Mutating a nanobody against an NAD(P)-binding domain

The starting design was a 124-residue nanobody with no well-defined predicted position on its target, an NAD(P)-binding domain-containing protein from Actinomycetes. All structures and binding effects described here were computed, not measured.

Target sequence: MSDTITIIGLGPMGQAMARAFVDAGHPVTVWNRTRSRADGLTGVTVADSVEGALAAGDIIVLSLTHYDAMYDILGPYRSRLMGKTLVNLSSDTPDRTREAAEWARAQGASFVTGGVMVPAPMIGTDSAYVY

Starting nanobody: QVQLQESGGGLVQAGGSLRLSCAASGRTSIIRAMGWFRQAPGKEREFVAAIILSSGRTYDADSVKGRFAISRDNAKNTVYLQMNSLKPEDTAVYYCAAKLSATLVTEGEYYLYWGQGTQVTVSS

Predicted starting complex, target first:
Amino acid sequence: MSDTITIIGLGPMGQAMARAFVDAGHPVTVWNRTRSRADGLTGVTVADSVEGALAAGDIIVLSLTHYDAMYDILGPYRSRLMGKTLVNLSSDTPDRTREAAEWARAQGASFVTGGVMVPAPMIGTDSAYVY
Amino acid sequence: QVQLQESGGGLVQAGGSLRLSCAASGRTSIIRAMGWFRQAPGKEREFVAAIILSSGRTYDADSVKGRFAISRDNAKNTVYLQMNSLKPEDTAVYYCAAKLSATLVTEGEYYLYWGQGTQVTVSS
């Protein structure tokens, strides 16, 4: 499985994650409502639309201020979430987090909160085992 | 999953009134706002009214302000559209829609769940 990363939201955490994934050698696509937030990022592809950003990555990192933004940004494209892994870096109440996870799973996606490491997408599928 | 069912449409004379209802079922706890949209034959779907379920705050399109009022009954997971002083121009299929956020409530593309619609016909 290819570890292709899309980052939605380019606040300080989103920019830090984009740089970290690029430095680790992953293909990284970014999208932000304010496109100029991508101006200082080298080694990324800047998507022109949310739809294009979702198409570019299997791992979708959400660096958004709150879950309302997640629903507004992803909701219109929810049919394109099938098979994606959503990594939510935002914090919210346990009830809101549970609701978001259930919503994502109903679209056929996996949902991971920011307190959970995402090392497997960065490591596992790229490894070659040489005997 | 959320399901929405509209009711209360029909034929009414100009100047008359109708009250539409929309009952939500399924995972209703995730709904933050509900709204009414309408679509006349050959026209784009347009915003009519919306309500934030937690606060009761309402939003109305200019074309219906003062004539239509959205309201809610949270215990029944139902919203209503009271339509008064109806005009032939109000003839359309009226759709109930549900939103999982309390922002951008006038924008139809951000509503994730939609009813089947109910026909309202206003004769002159």
């Amino acid at each position: 499985m290819s570890d292709t990363i899309t980052i939605i939201g380019l606040g300080p955490m989103g920019q830090a994650m984009a740089r970290a994934f690029v430095d680790a050698g992953h293909p990284v696509t970014v999208w932000n409502r304010t496109r100029s937030r991508a101006d200082g990022l080298t080694g990324v592809t800047v998507a022109d639309s949310v739809e294009g950003a979702l198409a570019a990555g299997d791992i979708i990192v959400l660096s958004l201020t709150h879950y309302d933004a997640m629903y507004d940004i992803l909701g219109p494209y929810r049919s394109r979430l099938m098979g994606k892994t959503l990594v939510n870096l935002s914090s919210d109440t346990p009830d809101r987090t549970r609701e978001a996870a259930e919503w994502a799973r109903a679209q056929g996606a996996s949902f991971v909160t920011g307190g959970v490491m995402v090392p497997a997408p960065m490591i596992g599928t790229d490894s070659a085992y040489v005997y | 999953q959320v399901q929405l069912q509209e009711s209360g449409g029909g034929l009414v004379q100009a100047g008359g009134s109708l009250r539409l209802s929309c009952a939500a079922s399924g995972r209703t706890s995730i709904i933050r706002a509900m709204g009414w949209f309408r679509q006349a034959p050959g026209k784009e779907r347009e915003f009519v009214a919306a309500i934030i379920l937690s606060s009761g705050r309402t939003y109305d399109a200019d074309s219906v302000k003062g004539r239509f009022a959205i309201s809610r009954d949270n215990a029944k997971n139902t919203v209503y559209l009271q339509m008064n002083s109806l005009k032939p121009e109000d003839t359309a299929v009226y759709y109930c829609a549900a939103k999982l956020s309390a922002t951008l409530v006038t924008e139809g593309e951000y509503y994730l769940y939609w009813g089947q619609g109910t026909q309202v016909t206003v004769s002159s």

Numbering runs sequentially along each chain, not by an antibody scheme. Target residues are labelled as such, and all others belong to the nanobody.

The first variant carried E109Q in CDR3, where the glutamate had no reliably assigned contacts. The takeaway was that predicted binding improved, and the mutation was kept. Q109 only grazed target P76, too little contact to explain the gain.

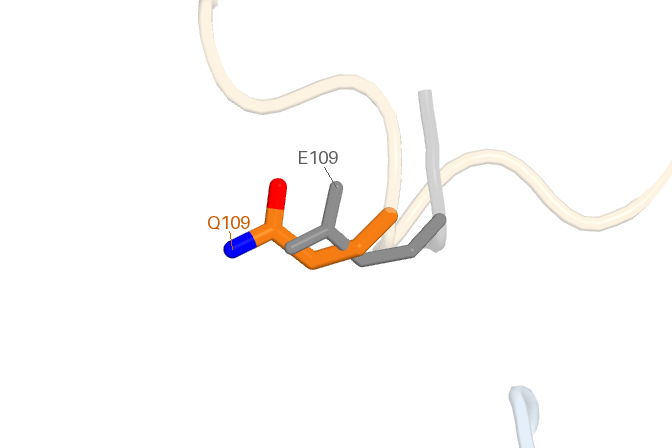
E109Q, with the old side chain gray and the new one orange; target residues, blue in close-ups, are too distant to appear here. Dashes in these pictures mark polar contacts in a single prediction; the text goes by what most predictions agree on, which may be fewer bonds.

L100P replaced a CDR3 leucine lying against target Y71 and W103. Introducing it raised predicted affinity greatly, and it joined the best design so far. The proline retained target Y71 and made a backbone hydrogen bond to target R96. I30 moved from target E99 onto target Y71 and W103, while L112 settled against target R78. Proline restricts the backbone, so it may have held the loop in a shape that fitted the target's helices.

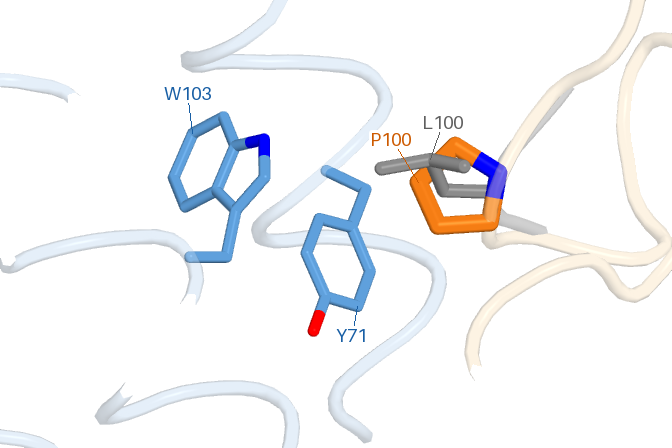
L100P beside target Y71 and W103.

Y110P removed a CDR3 tyrosine resting on target D72 and P76. This mutation hurt predicted binding and was dropped. Proline only brushed those residues, and new packing between Q109 and target P76 apparently could not replace the broad ring.

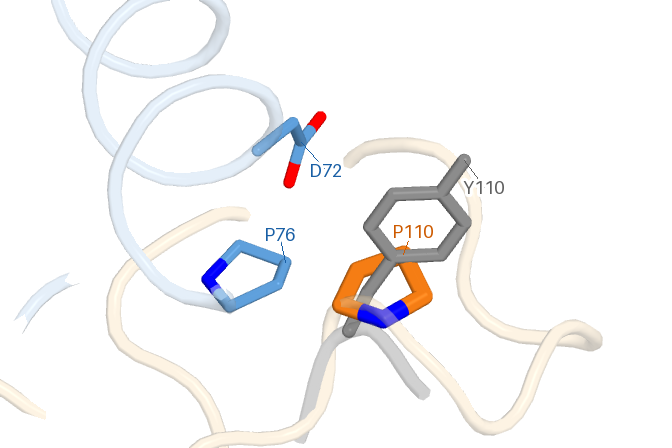
Y110P beside target D72 and P76.

S54D+Y110P replaced the same tyrosine along with a CDR2 serine that had no lasting contact. The pair lowered modelled affinity and was set aside. D54 found no partner either, and P110 lay against target D72 alone, again suggesting that the ring mattered.

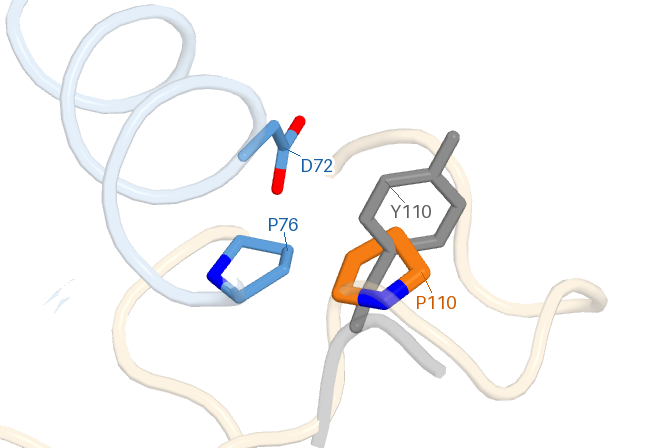
Y110P from the paired variant, with target D72 and P76.

T103Y+Q109E changed a CDR3 threonine hydrogen-bonded to target D72 and the glutamine grazing target P76. Predicted binding held roughly steady, and neither mutation was kept. Y103 leaned on target H66 and D68, E109 still grazed target P76, and L112 lost its packing against target R78. Gains and losses may have cancelled.

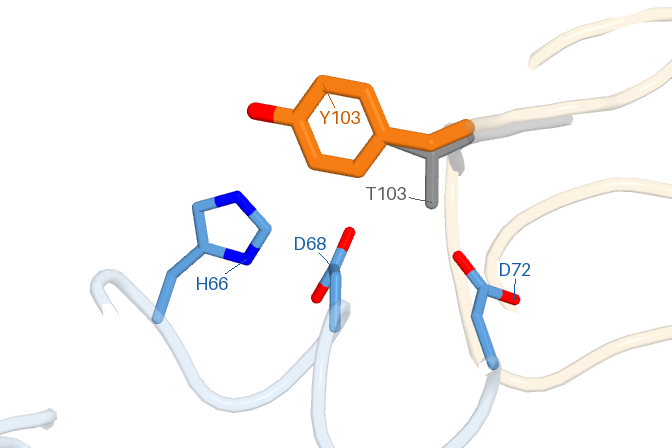
T103Y with target H66, D68 and D72.

A102R replaced a CDR3 alanine whose backbone hydrogen-bonded to target D68. Introducing it left computed affinity about the same, so alanine stayed. The arginine formed a salt bridge with target D68 but sat near target R96, whose positive charge probably offset the attraction.

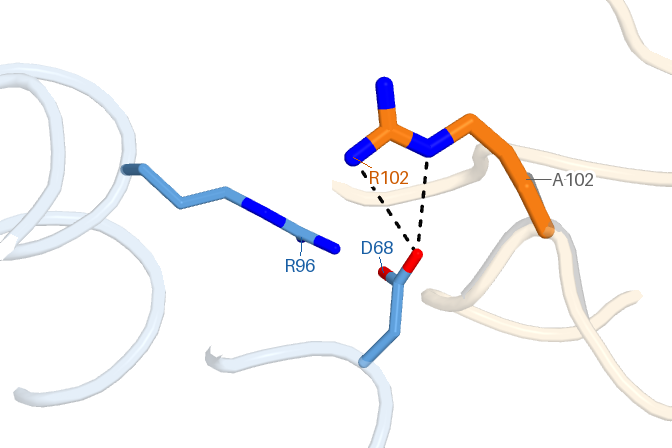
A102R with target D68 and R96.

L104T altered a CDR3 leucine packed against target D72. It hurt predicted binding and was discarded. Threonine hydrogen-bonded to that aspartate, while L112 stopped packing against target R78. Polar groups must shed water to pair up, so the new bond may have been worth less than the lost packing.

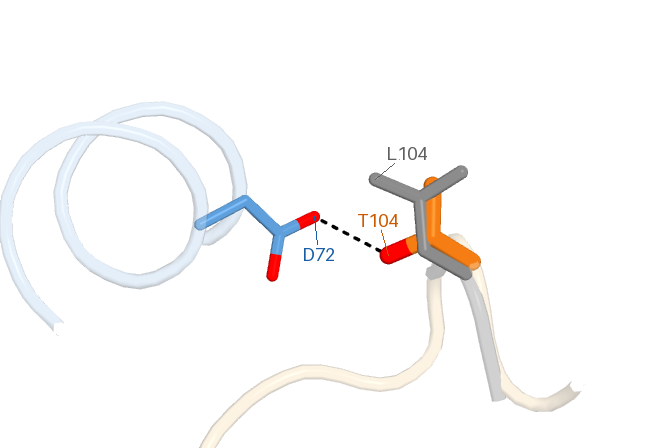
L104T beside target D72.

L112W changed a CDR3 leucine that touched target G75, R78 and W103 and made a backbone hydrogen bond to that arginine. Its effect was a large fall in predicted affinity, and it was rejected. The nanobody could no longer be placed reliably, perhaps because tryptophan was too bulky for this spot.

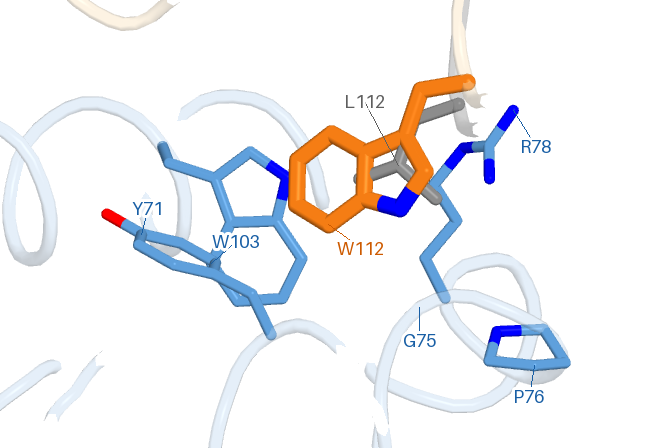
L112W with target Y71, G75, P76, R78 and W103.

L112F put a single ring in place of the same leucine. Modelled binding deteriorated, and leucine remained. Phenylalanine kept the packing partners and added target Y71, but lost the backbone hydrogen bond. Accommodating the ring may have displaced the backbone.

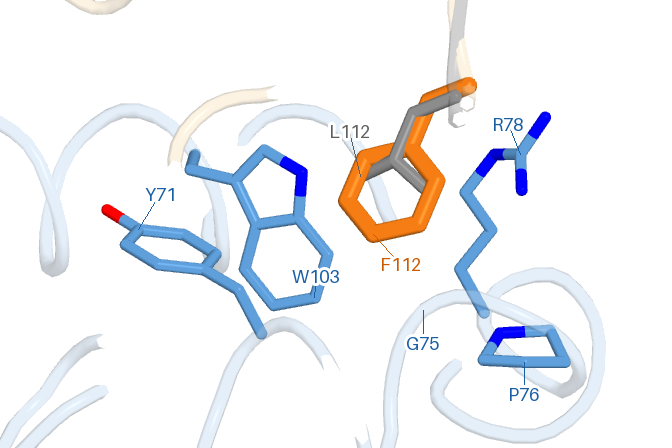
L112F with target Y71, G75, P76, R78 and W103.

I30Y replaced a CDR1 isoleucine nestled against target Y71 and W103. Introducing it lowered predicted affinity sharply, and it was dropped. The tyrosine lay against target E99 instead, probably too large to fit beside the two aromatic rings.

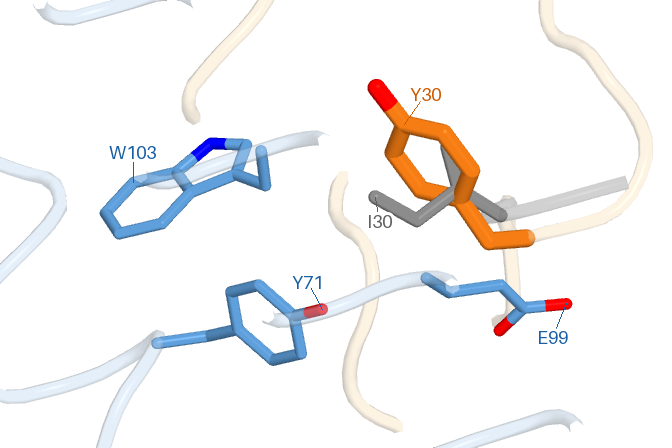
I30Y with target Y71, E99 and W103.

I30L exchanged that isoleucine for its isomer. This made little difference to computed binding and was not adopted. Leucine held target Y71 but not target W103, which gained a hydrogen bond from Y113. An aliphatic side chain of the same size seemed to be tolerated.

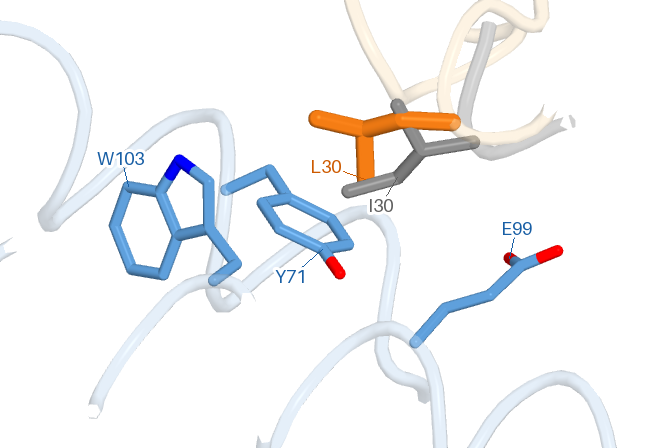
I30L with target Y71, E99 and W103.

Y110N returned to the tyrosine covering target D72 and P76. It cut predicted affinity severely and was discarded. No dependable binding arrangement emerged, plausibly because a small polar amide could not supply the ring's surface.

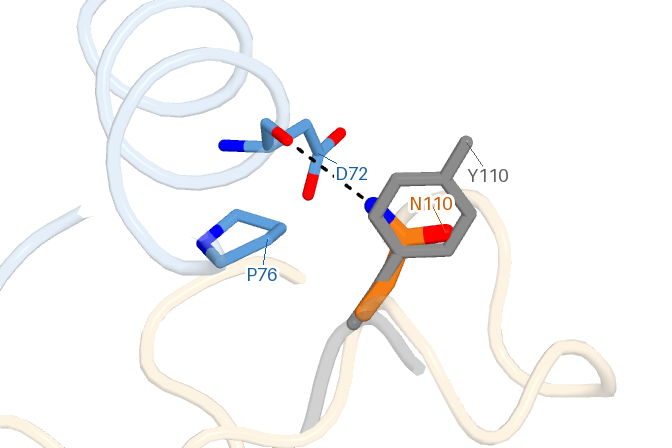
Y110N beside target D72 and P76.

S29E changed a CDR1 serine in light contact with target E99. The takeaway was that predicted binding deteriorated, so serine stayed. Glutamate touched the same residue just as lightly, and L112 lost its packing against target R78. Repulsion between the two glutamates may have contributed.

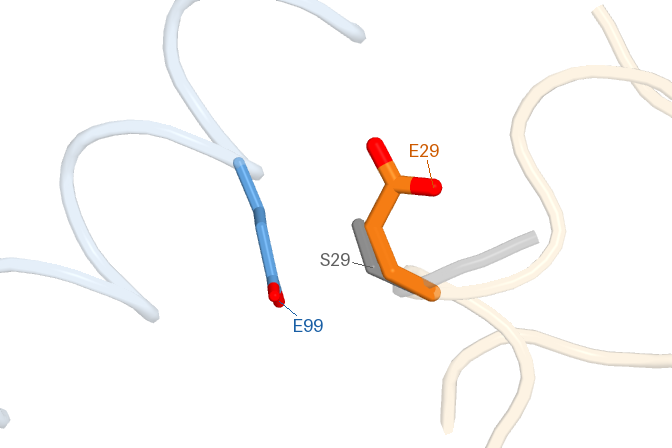
S29E beside target E99.

S101H replaced a CDR3 serine that sat against target D68 and hydrogen-bonded to target D72. Introducing it lowered modelled affinity greatly, and it was rejected. The complex became ill-defined, suggesting that a histidine ring could not fit where the small hydroxyl had.

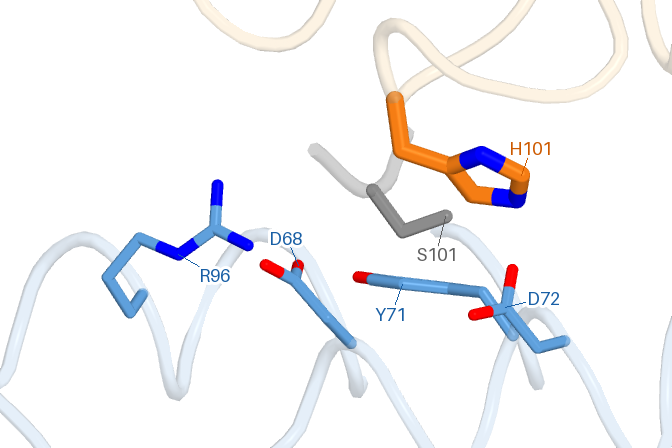
S101H with target D68, Y71, D72 and R96.

R27Y+R32W removed two CDR1 arginines. R27 had a salt bridge with target E102, and R32 had one with target E99 while lying against the like-charged target R96. The pair badly hurt predicted binding and was dropped. Both aromatics made hydrogen bonds in place of the salt bridges, and A102 lost its backbone bond to target D68. New contacts from I30, T103 and Y113 did not compensate. Charge pairing probably mattered, though neither mutation was tested alone.

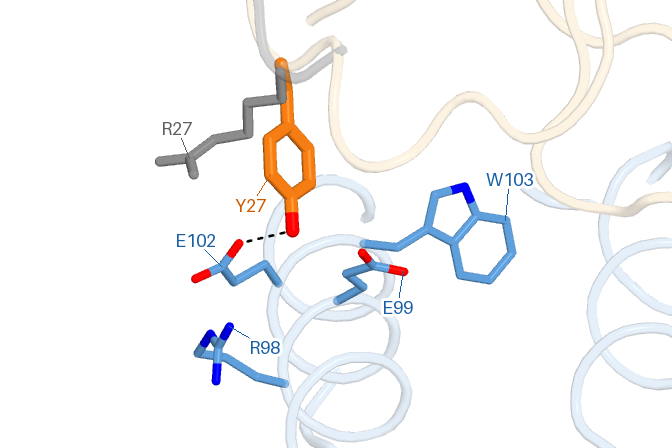
R27Y with target R98, E99, E102 and W103.

S55D+L112T changed a CDR2 serine with no stable contact and the leucine touching target G75, R78 and W103. Together they raised predicted affinity, and this became the best design so far. D55 had no regular partner, and T112 retained only target G75. Y113 now lay against target R78, I30 regained target E99, and framework Q1 hydrogen-bonded to target Q107. The backbone bonds from P100 and A102 disappeared, as did packing between R32 and target R96. The smaller threonine may have let the interface resettle, but the gain could not be assigned to either mutation.

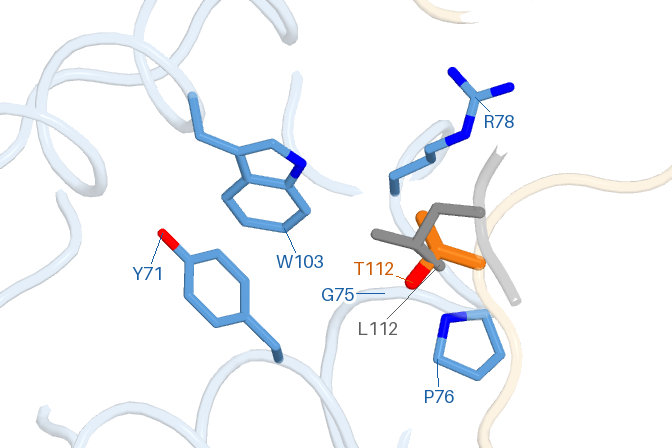
L112T with target Y71, G75, P76, R78 and W103.

A102D+L104N altered the alanine now just brushing target D68 and the leucine against target D72. Computed binding deteriorated, and both were discarded. D102 put a negative charge near target D68, while N104 traded packing for a hydrogen bond to target D72, as threonine had. Repulsion, lost packing or both could have been responsible.

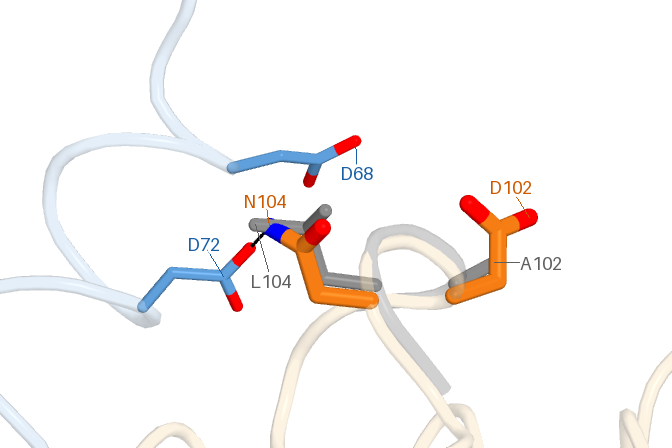
A102D+L104N with target D68 and D72.

S101H was then tried on the updated design, where the serine still touched target D68 and bonded to target D72. Introducing it again lowered predicted affinity steeply, and it was not kept. The nanobody once more lacked a reliable placement, consistent with a tight space at this position.

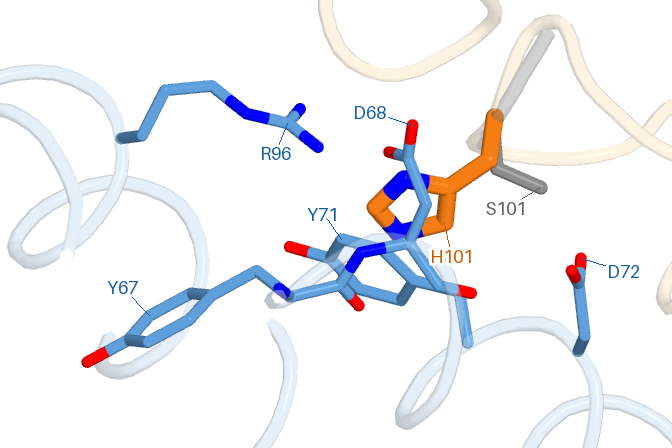
S101H laid onto the earlier design's pose, with target Y67, D68, Y71, D72 and R96.

The best design overall carried S55D+L100P+E109Q+L112T. It was predicted to bind far better than the start, with moderate confidence in its modelled interface.

Final nanobody: QVQLQESGGGLVQAGGSLRLSCAASGRTSIIRAMGWFRQAPGKEREFVAAIILSDGRTYDADSVKGRFAISRDNAKNTVYLQMNSLKPEDTAVYYCAAKPSATLVTEGQYYTYWGQGTQVTVSS

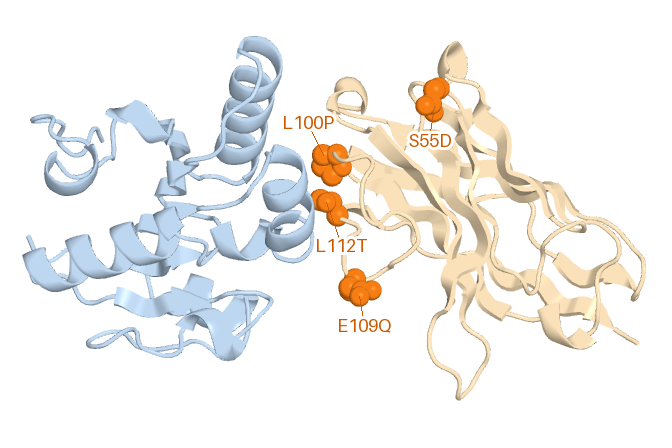
The final complex, with the target pale blue, the nanobody pale orange and the side chains that differ from the start as orange spheres.

The predictions favored a binder that covered target Y71 and W103 with compact nonpolar side chains, namely proline at 100 and isoleucine or leucine at 30. Around that patch they favored positive charges facing acids, with R27, R32 and K99 paired to target E102, E99 and D72, respectively. Target D72 also took hydrogen bonds from S101 and T103 and packing from L104 and Y110. A modest side chain at 112 suited target G75, with Y113 reaching target R78 and W103. The predictions disfavored rings at 30, 101 and 112, small polar replacements at 104, loss of the tyrosine at 110, removal of both CDR1 arginines, and new acidic residues beside the target's own.